A proline, set directly after a cysteine at the start of a helix, lay at the centre of the binding site on the target, a glutaredoxin domain-containing protein from Bursaphelenchus. The binder was an antibody Fv. All structures and effects described here were predicted by models, and none was checked by experiment.

Target sequence: MKILFFLAVYSFVGLGLCEDPLIVTTTPVDVEVREEIGKDLDKILTSHKAVLFSKTYCPFSKALKGILGSYKIDDLHIEEVNLRGDMKKVQDELQTHSHIHTVPQFYLNGEFVGNYDKVHKLERDGKLRQILEDAGVVPKH

Starting design: VH: EVQLQESGPGLVKPGGSLSLSCAASGFTFSSALMSWVRQTPERGLEWVAYIIDEYFTEYAPSTVKGRFTVSRDNAKNTLYLQMNSLTSEDTAVYYCAATIGNGGMFFDYWGQGTLVTVSS VL: DIQMTQSPASLSASVGDRVTITCRASENVKGILAWYQQKPGKSPKLLVYNANTLQEGVPSRFSGSGSGTDFSLTISSLQPEDFATYYCQHAKSSPTTFGSGTKLEIK

Predicted structure:
Amino acid sequence: MKILFFLAVYSFVGLGLCEDPLIVTTTPVDVEVREEIGKDLDKILTSHKAVLFSKTYCPFSKALKGILGSYKIDDLHIEEVNLRGDMKKVQDELQTHSHIHTVPQFYLNGEFVGNYDKVHKLERDGKLRQILEDAGVVPKH
Amino acid sequence: EVQLQESGPGLVKPGGSLSLSCAASGFTFSSALMSWVRQTPERGLEWVAYIIDEYFTEYAPSTVKGRFTVSRDNAKNTLYLQMNSLTSEDTAVYYCAATIGNGGMFFDYWGQGTLVTVSS
Amino acid sequence: DIQMTQSPASLSASVGDRVTITCRASENVKGILAWYQQKPGKSPKLLVYNANTLQEGVPSRFSGSGSGTDFSLTISSLQPEDFATYYCQHAKSSPTTFGSGTKLEIK
Repeated sequence: MKILFFLAVYSFVGLGLCEDPLIVTTTPVDVEVREEIGKDLDKILTSHKAVLFSKTYCPFSKALKGILGSYKIDDLHIEEVNLRGDMKKVQDELQTHSHIHTVPQFYLNGEFVGNYDKVHKLERDGKLRQILEDAGVVPKH
Repeated sequence: EVQLQESGPGLVKPGGSLSLSCAASGFTFSSALMSWVRQTPERGLEWVAYIIDEYFTEYAPSTVKGRFTVSRDNAKNTLYLQMNSLTSEDTAVYYCAATIGNGGMFFDYWGQGTLVTVSS
Repeated sequence: DIQMTQSPASLSASVGDRVTITCRASENVKGILAWYQQKPGKSPKLLVYNANTLQEGVPSRFSGSGSGTDFSLTISSLQPEDFATYYCQHAKSSPTTFGSGTKLEIK
């Protein structure tokens, strides 16, 4: 059942991921609600060049904000999913975009860039600035 | 099994310095948020510092006032706390703590604590 | 800083009693609150996080409730091993702070 999944997730949760235990069900009402959340997320992703989905209490979300803060990114929107009433459903919908359920999730021009581990690696490898420049969110050097 | 072991107790005169260490085992150290928390009978539990890496390091500003530095060595699975300009108000039991799996800035695992005494 | 006020400061109870300990935050902490148990001579142990989620391995007789500024920890049928000091903690903002504790003693 879900117990084995939680134990495995427990072993790796600190690796740039924030996950809460989830029990997912799907009903006709859930499908209609999922479509509404999909439209809301698409609006967020198209209204801003850079989007970070975050939880206010997630240390890896905070760390990713630290990386991005060093760049003075133009038009960065931070969506704190834990401050929404529909957090679990929002993360379910994010999973359809990125194939991960956890936060943080960073997007540029509607395209998933990565979670903390991916973005941190891009920064360590000296590649993040070029990606931000190509996306038009920081000045070209 | 998660284990956190702080360095042994310390006695320091006011104005002095002390470095604490915490040896960790039983989990992937580099993947955890690591913390220092201290405790006295009078003030109870006080958070001191958190660290993931250079992008997330936080201090309790009212308690440490730029005197403390948290660091970690992931190759040695060790957390450190450098404490400078110590006063009697820094006398406390100091705990090493790890956050691995609760999805927040809460303390999943704690060491046994080490007593730091700042006295003339 | 957000101040956490616990009550009562101490409490005497018998094995089998239902016990409720409260914690009040000086401002809305958005449910970002934990409860810890500490026995004499031991380090704290996480019981409840995010107001109402039990940590793995914590007996189901423990439950957390509350929102906004007011939170409670309930032990539905007190056991001998539950005599300890209990602390709440918010992590809504920096600095994270703890309550002053509630000591639960055997009657």

Binder residues carry the prefix H: (heavy chain) or L: (light chain), and target residues have none. Numbering runs sequentially along each chain and follows no antibody scheme.

At the start, H:L33, H:I52, H:F56 and H:M105 surrounded that proline, P59. H:Y55 lay against A63, I67 and H120 and hydrogen-bonded to E123, while H:D53 hydrogen-bonded to Y116. L:I32 rested on Y57, and H:S31 and H:I100 met the target around G14. Each variant was made from, and compared with, the best design so far, called the working design.

## Variant 1: H:F56I + H:I100V

With H:F56I + H:I100V, predicted binding was much weaker. H:F56 had covered P59, K62 and A63, and H:I100 had shared a backbone hydrogen bond with G14. No reliable pose emerged for the variant. Losing the aromatic ring was a plausible cause, but the two changes could not be separated.

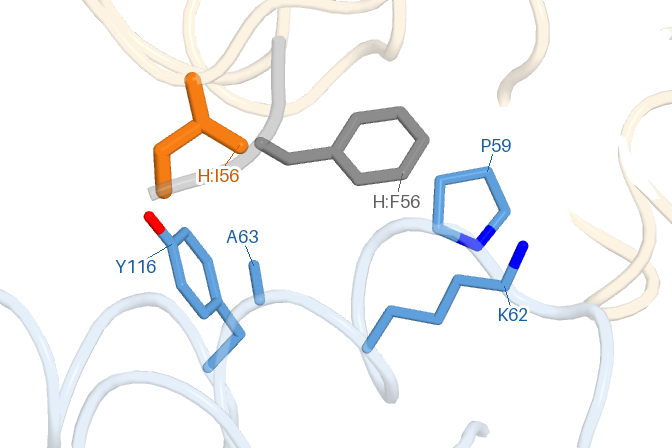
H:F56I is shown with the old side chain in gray, the new one in orange and target residues P59, K62, A63 and Y116 in blue. Only one of the repeated predictions is pictured each time, with dashes for its possible hydrogen bonds; the description keeps to bonds found in a majority of the models.

## Variant 2: L:I32F

L:I32F lowered predicted affinity. The CDR-L1 isoleucine had rested on Y57, and the variant could not be placed with confidence. Although aromatic rings can stack, phenylalanine may have been too bulky here.

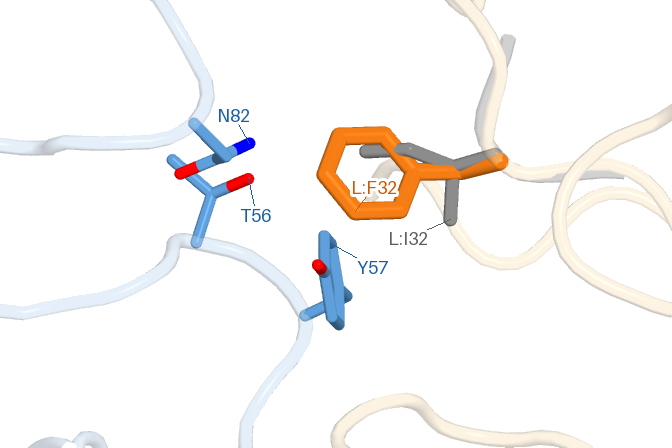
L:I32F is laid onto the earlier pose beside target T56, Y57 and N82.

## Variant 3: H:L33I

H:L33I sent computed binding sharply down. Leucine in CDR-H1 had packed against P59, whereas its isomer gave no dependable pose. Since both are hydrophobic, the result suggested that the position of the branch mattered.

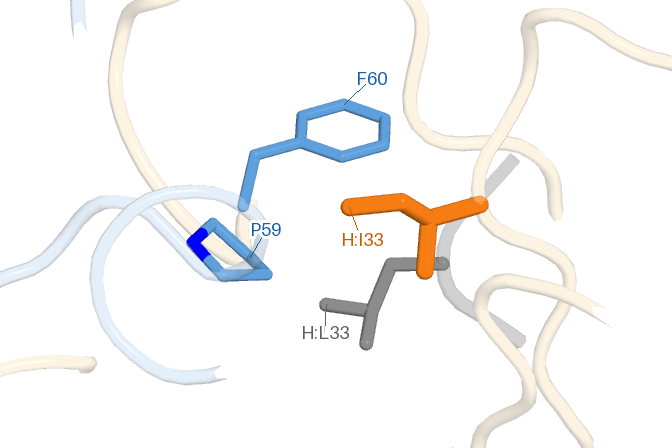
H:L33I is shown with target P59 and F60.

## Variant 4: H:L33N

Predicted affinity fell steeply with H:L33N, and the binding geometry was again uncertain. Asparagine branches like leucine but would offer a polar amide to the nonpolar ring of P59. Together, the two replacements implied a need for both leucine's shape and its hydrophobicity.

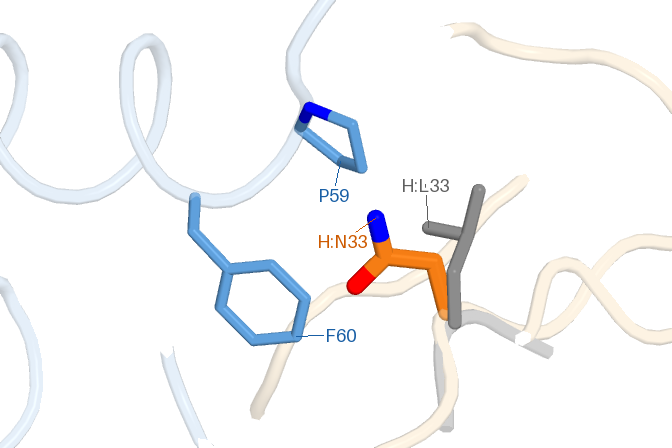
H:L33N is overlaid on the earlier pose near target P59 and F60.

## Variant 5: L:Y49I

L:Y49I left predicted binding about the same and was not kept. Neither residue at this framework position held a stable contact with the target, consistent with the neutral result.

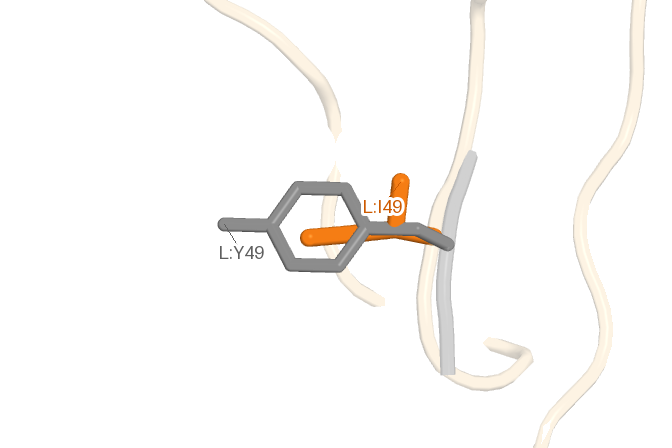
L:Y49I is shown with the old binder laid onto the new pose and no target residue close enough to draw.

## Variant 6: H:G104S

H:G104S strengthened predicted binding and entered the working design. Glycine in CDR-H3 had grazed Y57 and P59, while serine grazed only P59. The pose shifted, and H:S31 lost its packing against L15. These contacts did not explain the gain, though serine may have restrained a flexible loop.

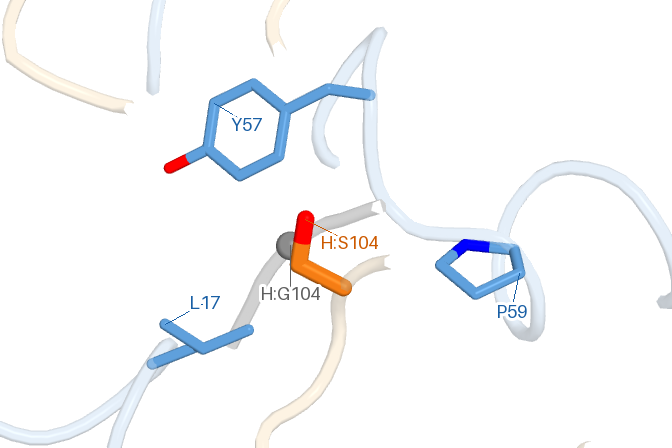
H:G104S is shown with target L17, Y57 and P59.

## Variant 7: H:E54Y

H:E54Y underperformed in silico by a wide margin. The CDR-H2 glutamate had only brushed H120 and R124, yet its replacement left no trustworthy pose. A negative charge near R124 may have been useful, or the ring may not have fitted.

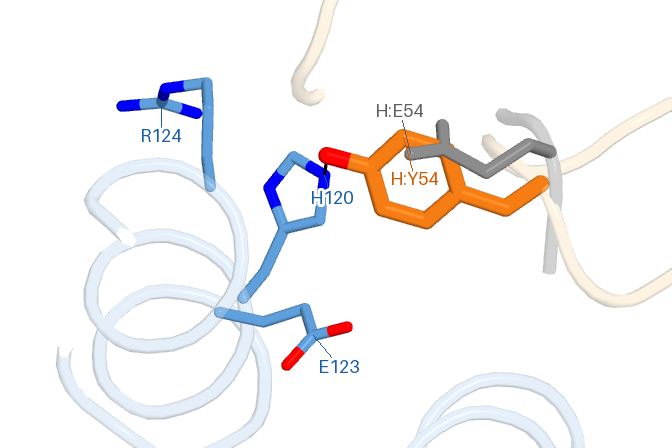
H:E54Y appears beside target H120, E123 and R124.

## Variant 8: H:D53Y

With H:D53Y, computed binding went far down. Aspartate had hydrogen-bonded to Y116 and packed against Y116 and H120. Tyrosine lay against I67 and H120 and made a backbone hydrogen bond with Y116, but the binder moved, separating H:Y55 from A63 and I67, and H:F56 from P59. The larger residue appeared to make its contacts at the expense of its CDR-H2 neighbours.

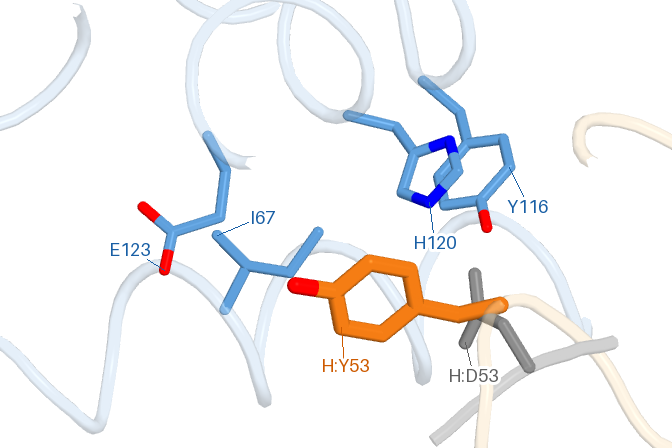
H:D53Y is shown among target I67, Y116, H120 and E123.

## Variant 9: H:F56Y

Predicted binding was weaker with H:F56Y. Tyrosine retained phenylalanine's contacts with K62 and A63 but lost P59, which H:Y50 met in the altered pose. H:Y55 also came away from A63 and H120. The added hydroxyl may have prevented the ring from seating against the proline.

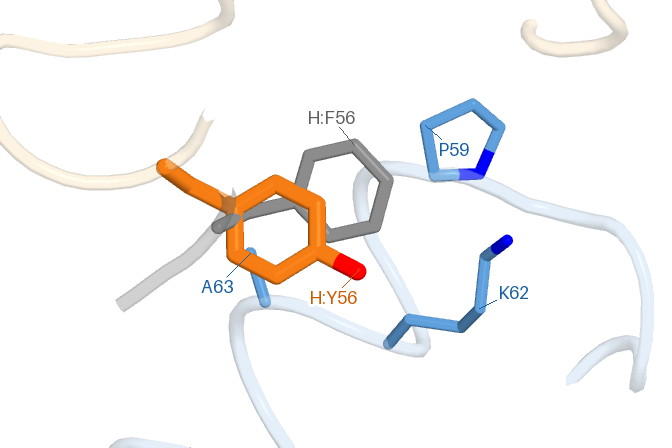
H:F56Y is shown with target P59, K62 and A63.

## Variant 10: L:I32P

L:I32P raised predicted affinity and was carried forward. Proline rested on Y57 as isoleucine had, so the contacts alone did not account for the gain. Proline rings often pack well on aromatic faces, and the constrained backbone may also have steadied CDR-L1.

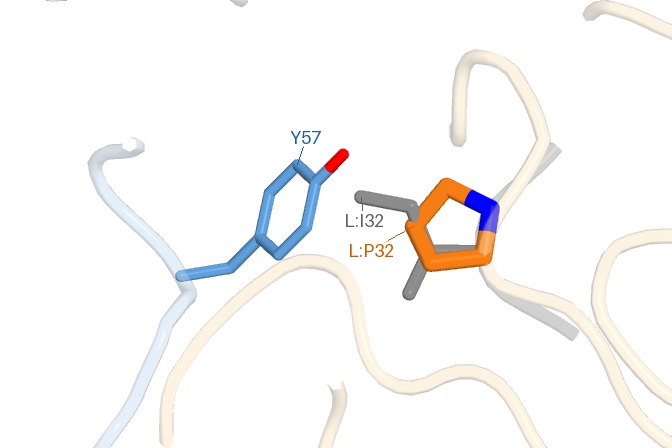
L:I32P appears next to target Y57.

## Variant 11: H:G103N + L:G31L

H:G103N + L:G31L left computed binding essentially unchanged, and the pair was not adopted. H:G103 had skimmed Y57 and C58, whereas asparagine packed against T102 and hydrogen-bonded to the V103 backbone. L:L31 lightly touched M87, where glycine had held no lasting contact, and a shift in pose brought H:L33 onto F60. The added contacts brought no net benefit.

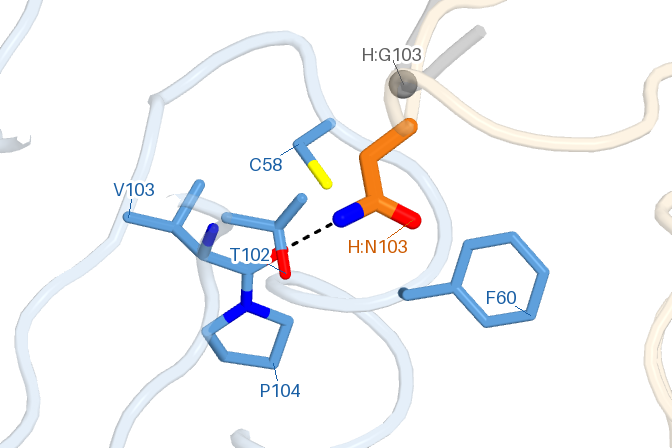
H:G103N is shown with target C58, F60, T102, V103 and P104.

## Variant 12: H:G103N + H:M105N

H:G103N + H:M105N outperformed the working design in silico, and both changes were kept. H:N103 exchanged glycine's glancing contacts with Y57 and C58 for equally light ones with K55, Q91 and T102. H:N105 preserved methionine's packing against P59 and added a hydrogen bond to the Y57 backbone. The pose moved, and H:L33 again reached F60.

An amide is well suited to pairing with exposed backbone, and the neutral result of variant 11 pointed toward H:M105N as the likelier contributor. It was never tried alone, however, so the gain belonged to the pair.

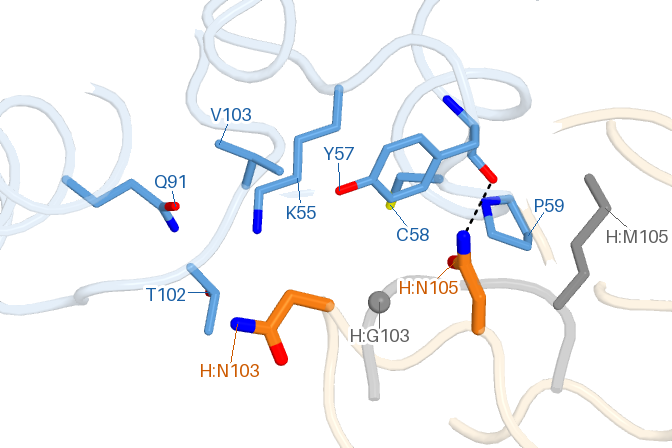
H:G103N + H:M105N is shown with target residues including K55, Y57, P59, Q91 and T102.

## Variant 13: H:Y55A

H:Y55A caused a large fall in predicted affinity. Tyrosine had spanned A63, G66, I67 and H120, while alanine held no persistent contact. As the binder shifted, H:Y50 met P59, H:F56 left it, and H:N105 lost its bond to Y57. The ring seemed both to cover a helical surface and to hold the binder in register.

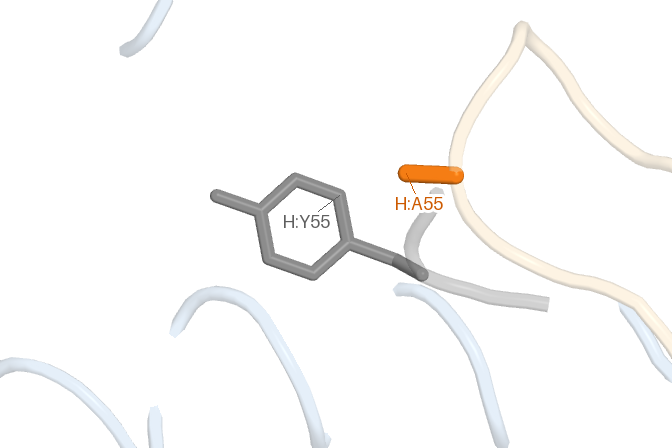
H:Y55A is shown with the old binder laid onto the new pose and no target residue within drawing range.

## Variant 14: H:I100V + H:F107Y

Computed binding went down with H:I100V + H:F107Y. Neither CDR-H3 position made a stable target contact in the working design or the variant. Nevertheless, H:Y55 lost A63 and G66, and H:Y50 replaced H:F56 against P59. An indirect effect through loop shape was possible, but could not be assigned to either change.

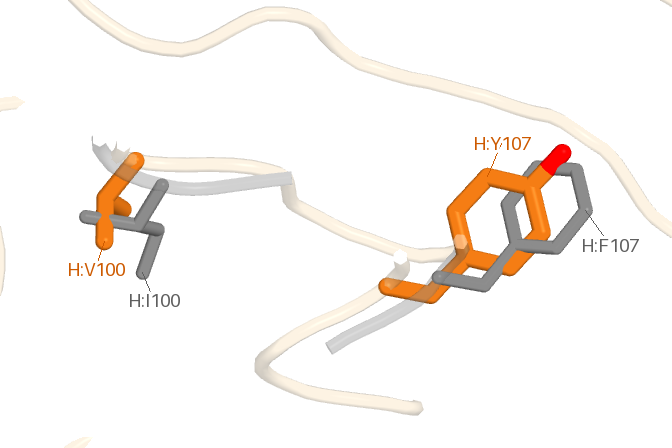
H:I100V + H:F107Y is shown with no target residue near enough to draw.

## Variant 15: H:A32S + H:D53N

H:A32S + H:D53N made predicted binding far weaker. Both H:A32 and H:S32 only brushed F60. H:N53 kept the hydrogen bond to Y116, but its packing moved from Y116 to H120. In the new pose, H:Y50 reached P59, and H:Y55 lost A63, G66 and H120. Alongside variant 8, this suggested a preference for aspartate, although H:A32S may have contributed.

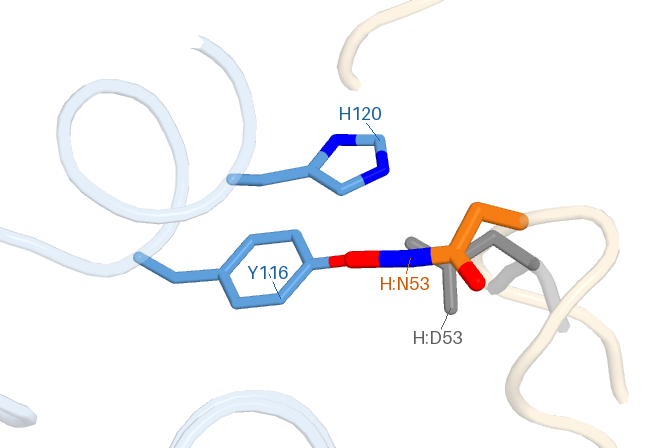
H:D53N appears beside target Y116 and H120.

## Variant 16: L:Q55K

Predicted affinity held roughly level with L:Q55K, which was not retained. Neither glutamine nor lysine at this CDR-L2 position engaged the target consistently, so the added charge apparently had little to act on.

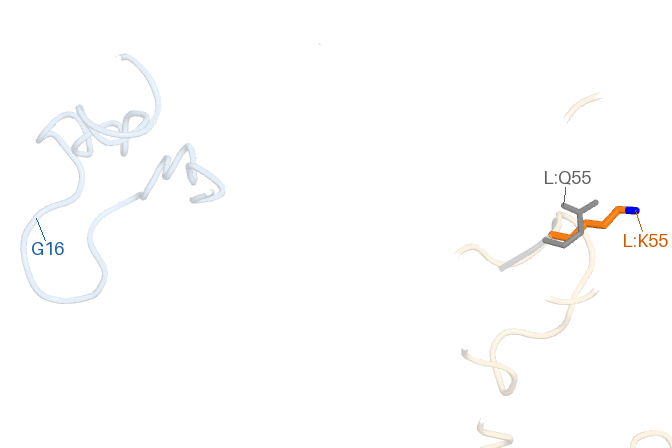
L:Q55K is shown with target G16.

## Variant 17: H:Y55T

H:Y55T underperformed the working design in silico. Threonine maintained none of tyrosine's contacts with A63, G66, I67 and H120, and the binder shifted so that H:Y50 lay on P59 in place of H:F56. Like alanine, threonine was probably too short to span this surface, although the penalty was smaller.

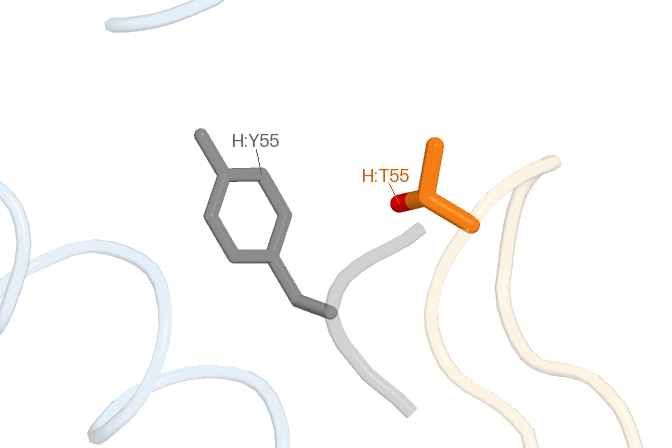
H:Y55T is shown with the old binder overlaid on the new pose and no target residue close enough to include.

## Final design

The best design was variant 12, which differed from the start by H:G103N + H:G104S + H:M105N + L:I32P. Its predicted binding was much stronger than that of the starting design, and its interface was modelled with moderate confidence.

Final sequences: VH: EVQLQESGPGLVKPGGSLSLSCAASGFTFSSALMSWVRQTPERGLEWVAYIIDEYFTEYAPSTVKGRFTVSRDNAKNTLYLQMNSLTSEDTAVYYCAATIGNNSNFFDYWGQGTLVTVSS VL: DIQMTQSPASLSASVGDRVTITCRASENVKGPLAWYQQKPGKSPKLLVYNANTLQEGVPSRFSGSGSGTDFSLTISSLQPEDFATYYCQHAKSSPTTFGSGTKLEIK

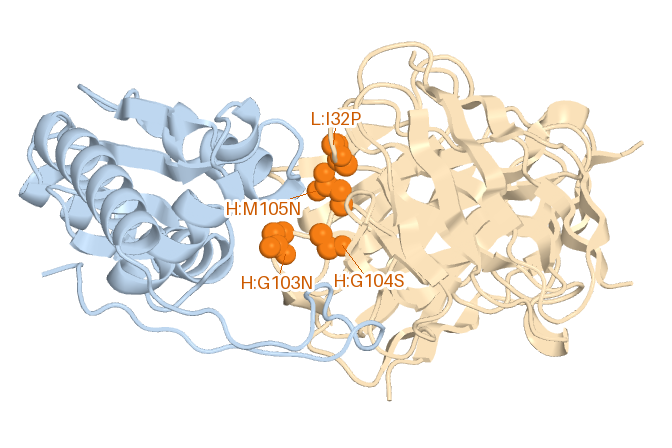
The whole final complex is shown with the target in pale blue, the binder in pale orange and the side chains that differ from the start as orange spheres.

The predictions favoured a closely fitted, nonpolar enclosure for P59, with H:L33 and H:I52 also covering F60, and H:F56 extending to K62 and A63. Next to it, they favoured a large aromatic at H:55, across A63, G66, I67 and H120, and aspartate at H:53, hydrogen-bonded to Y116. At Y57, the preferred partners were a compact proline at L:32 and a backbone-bonding asparagine at H:105, the latter accompanied by asparagine and serine in place of the glycines at H:103 and H:104. The final model also had a hydrogen bond from H:S31 to D117 and a salt bridge from H:E58 to K62, though these positions, like H:I52, were never varied.

The predictions disfavoured new aromatic bulk at H:53, H:54 or L:32, small residues at H:55, and even close substitutes for H:L33 or H:F56. Single changes at L:49 and L:55, which lacked stable contacts, offered nothing. A new contact was not in itself a benefit: every variant that brought H:Y50 onto P59 also lost packing by H:Y55 and had weaker predicted binding. The favoured designs refined CDR-H3 and CDR-L1 while leaving the CDR-H2 rings of H:Y55 and H:F56 seated on the target.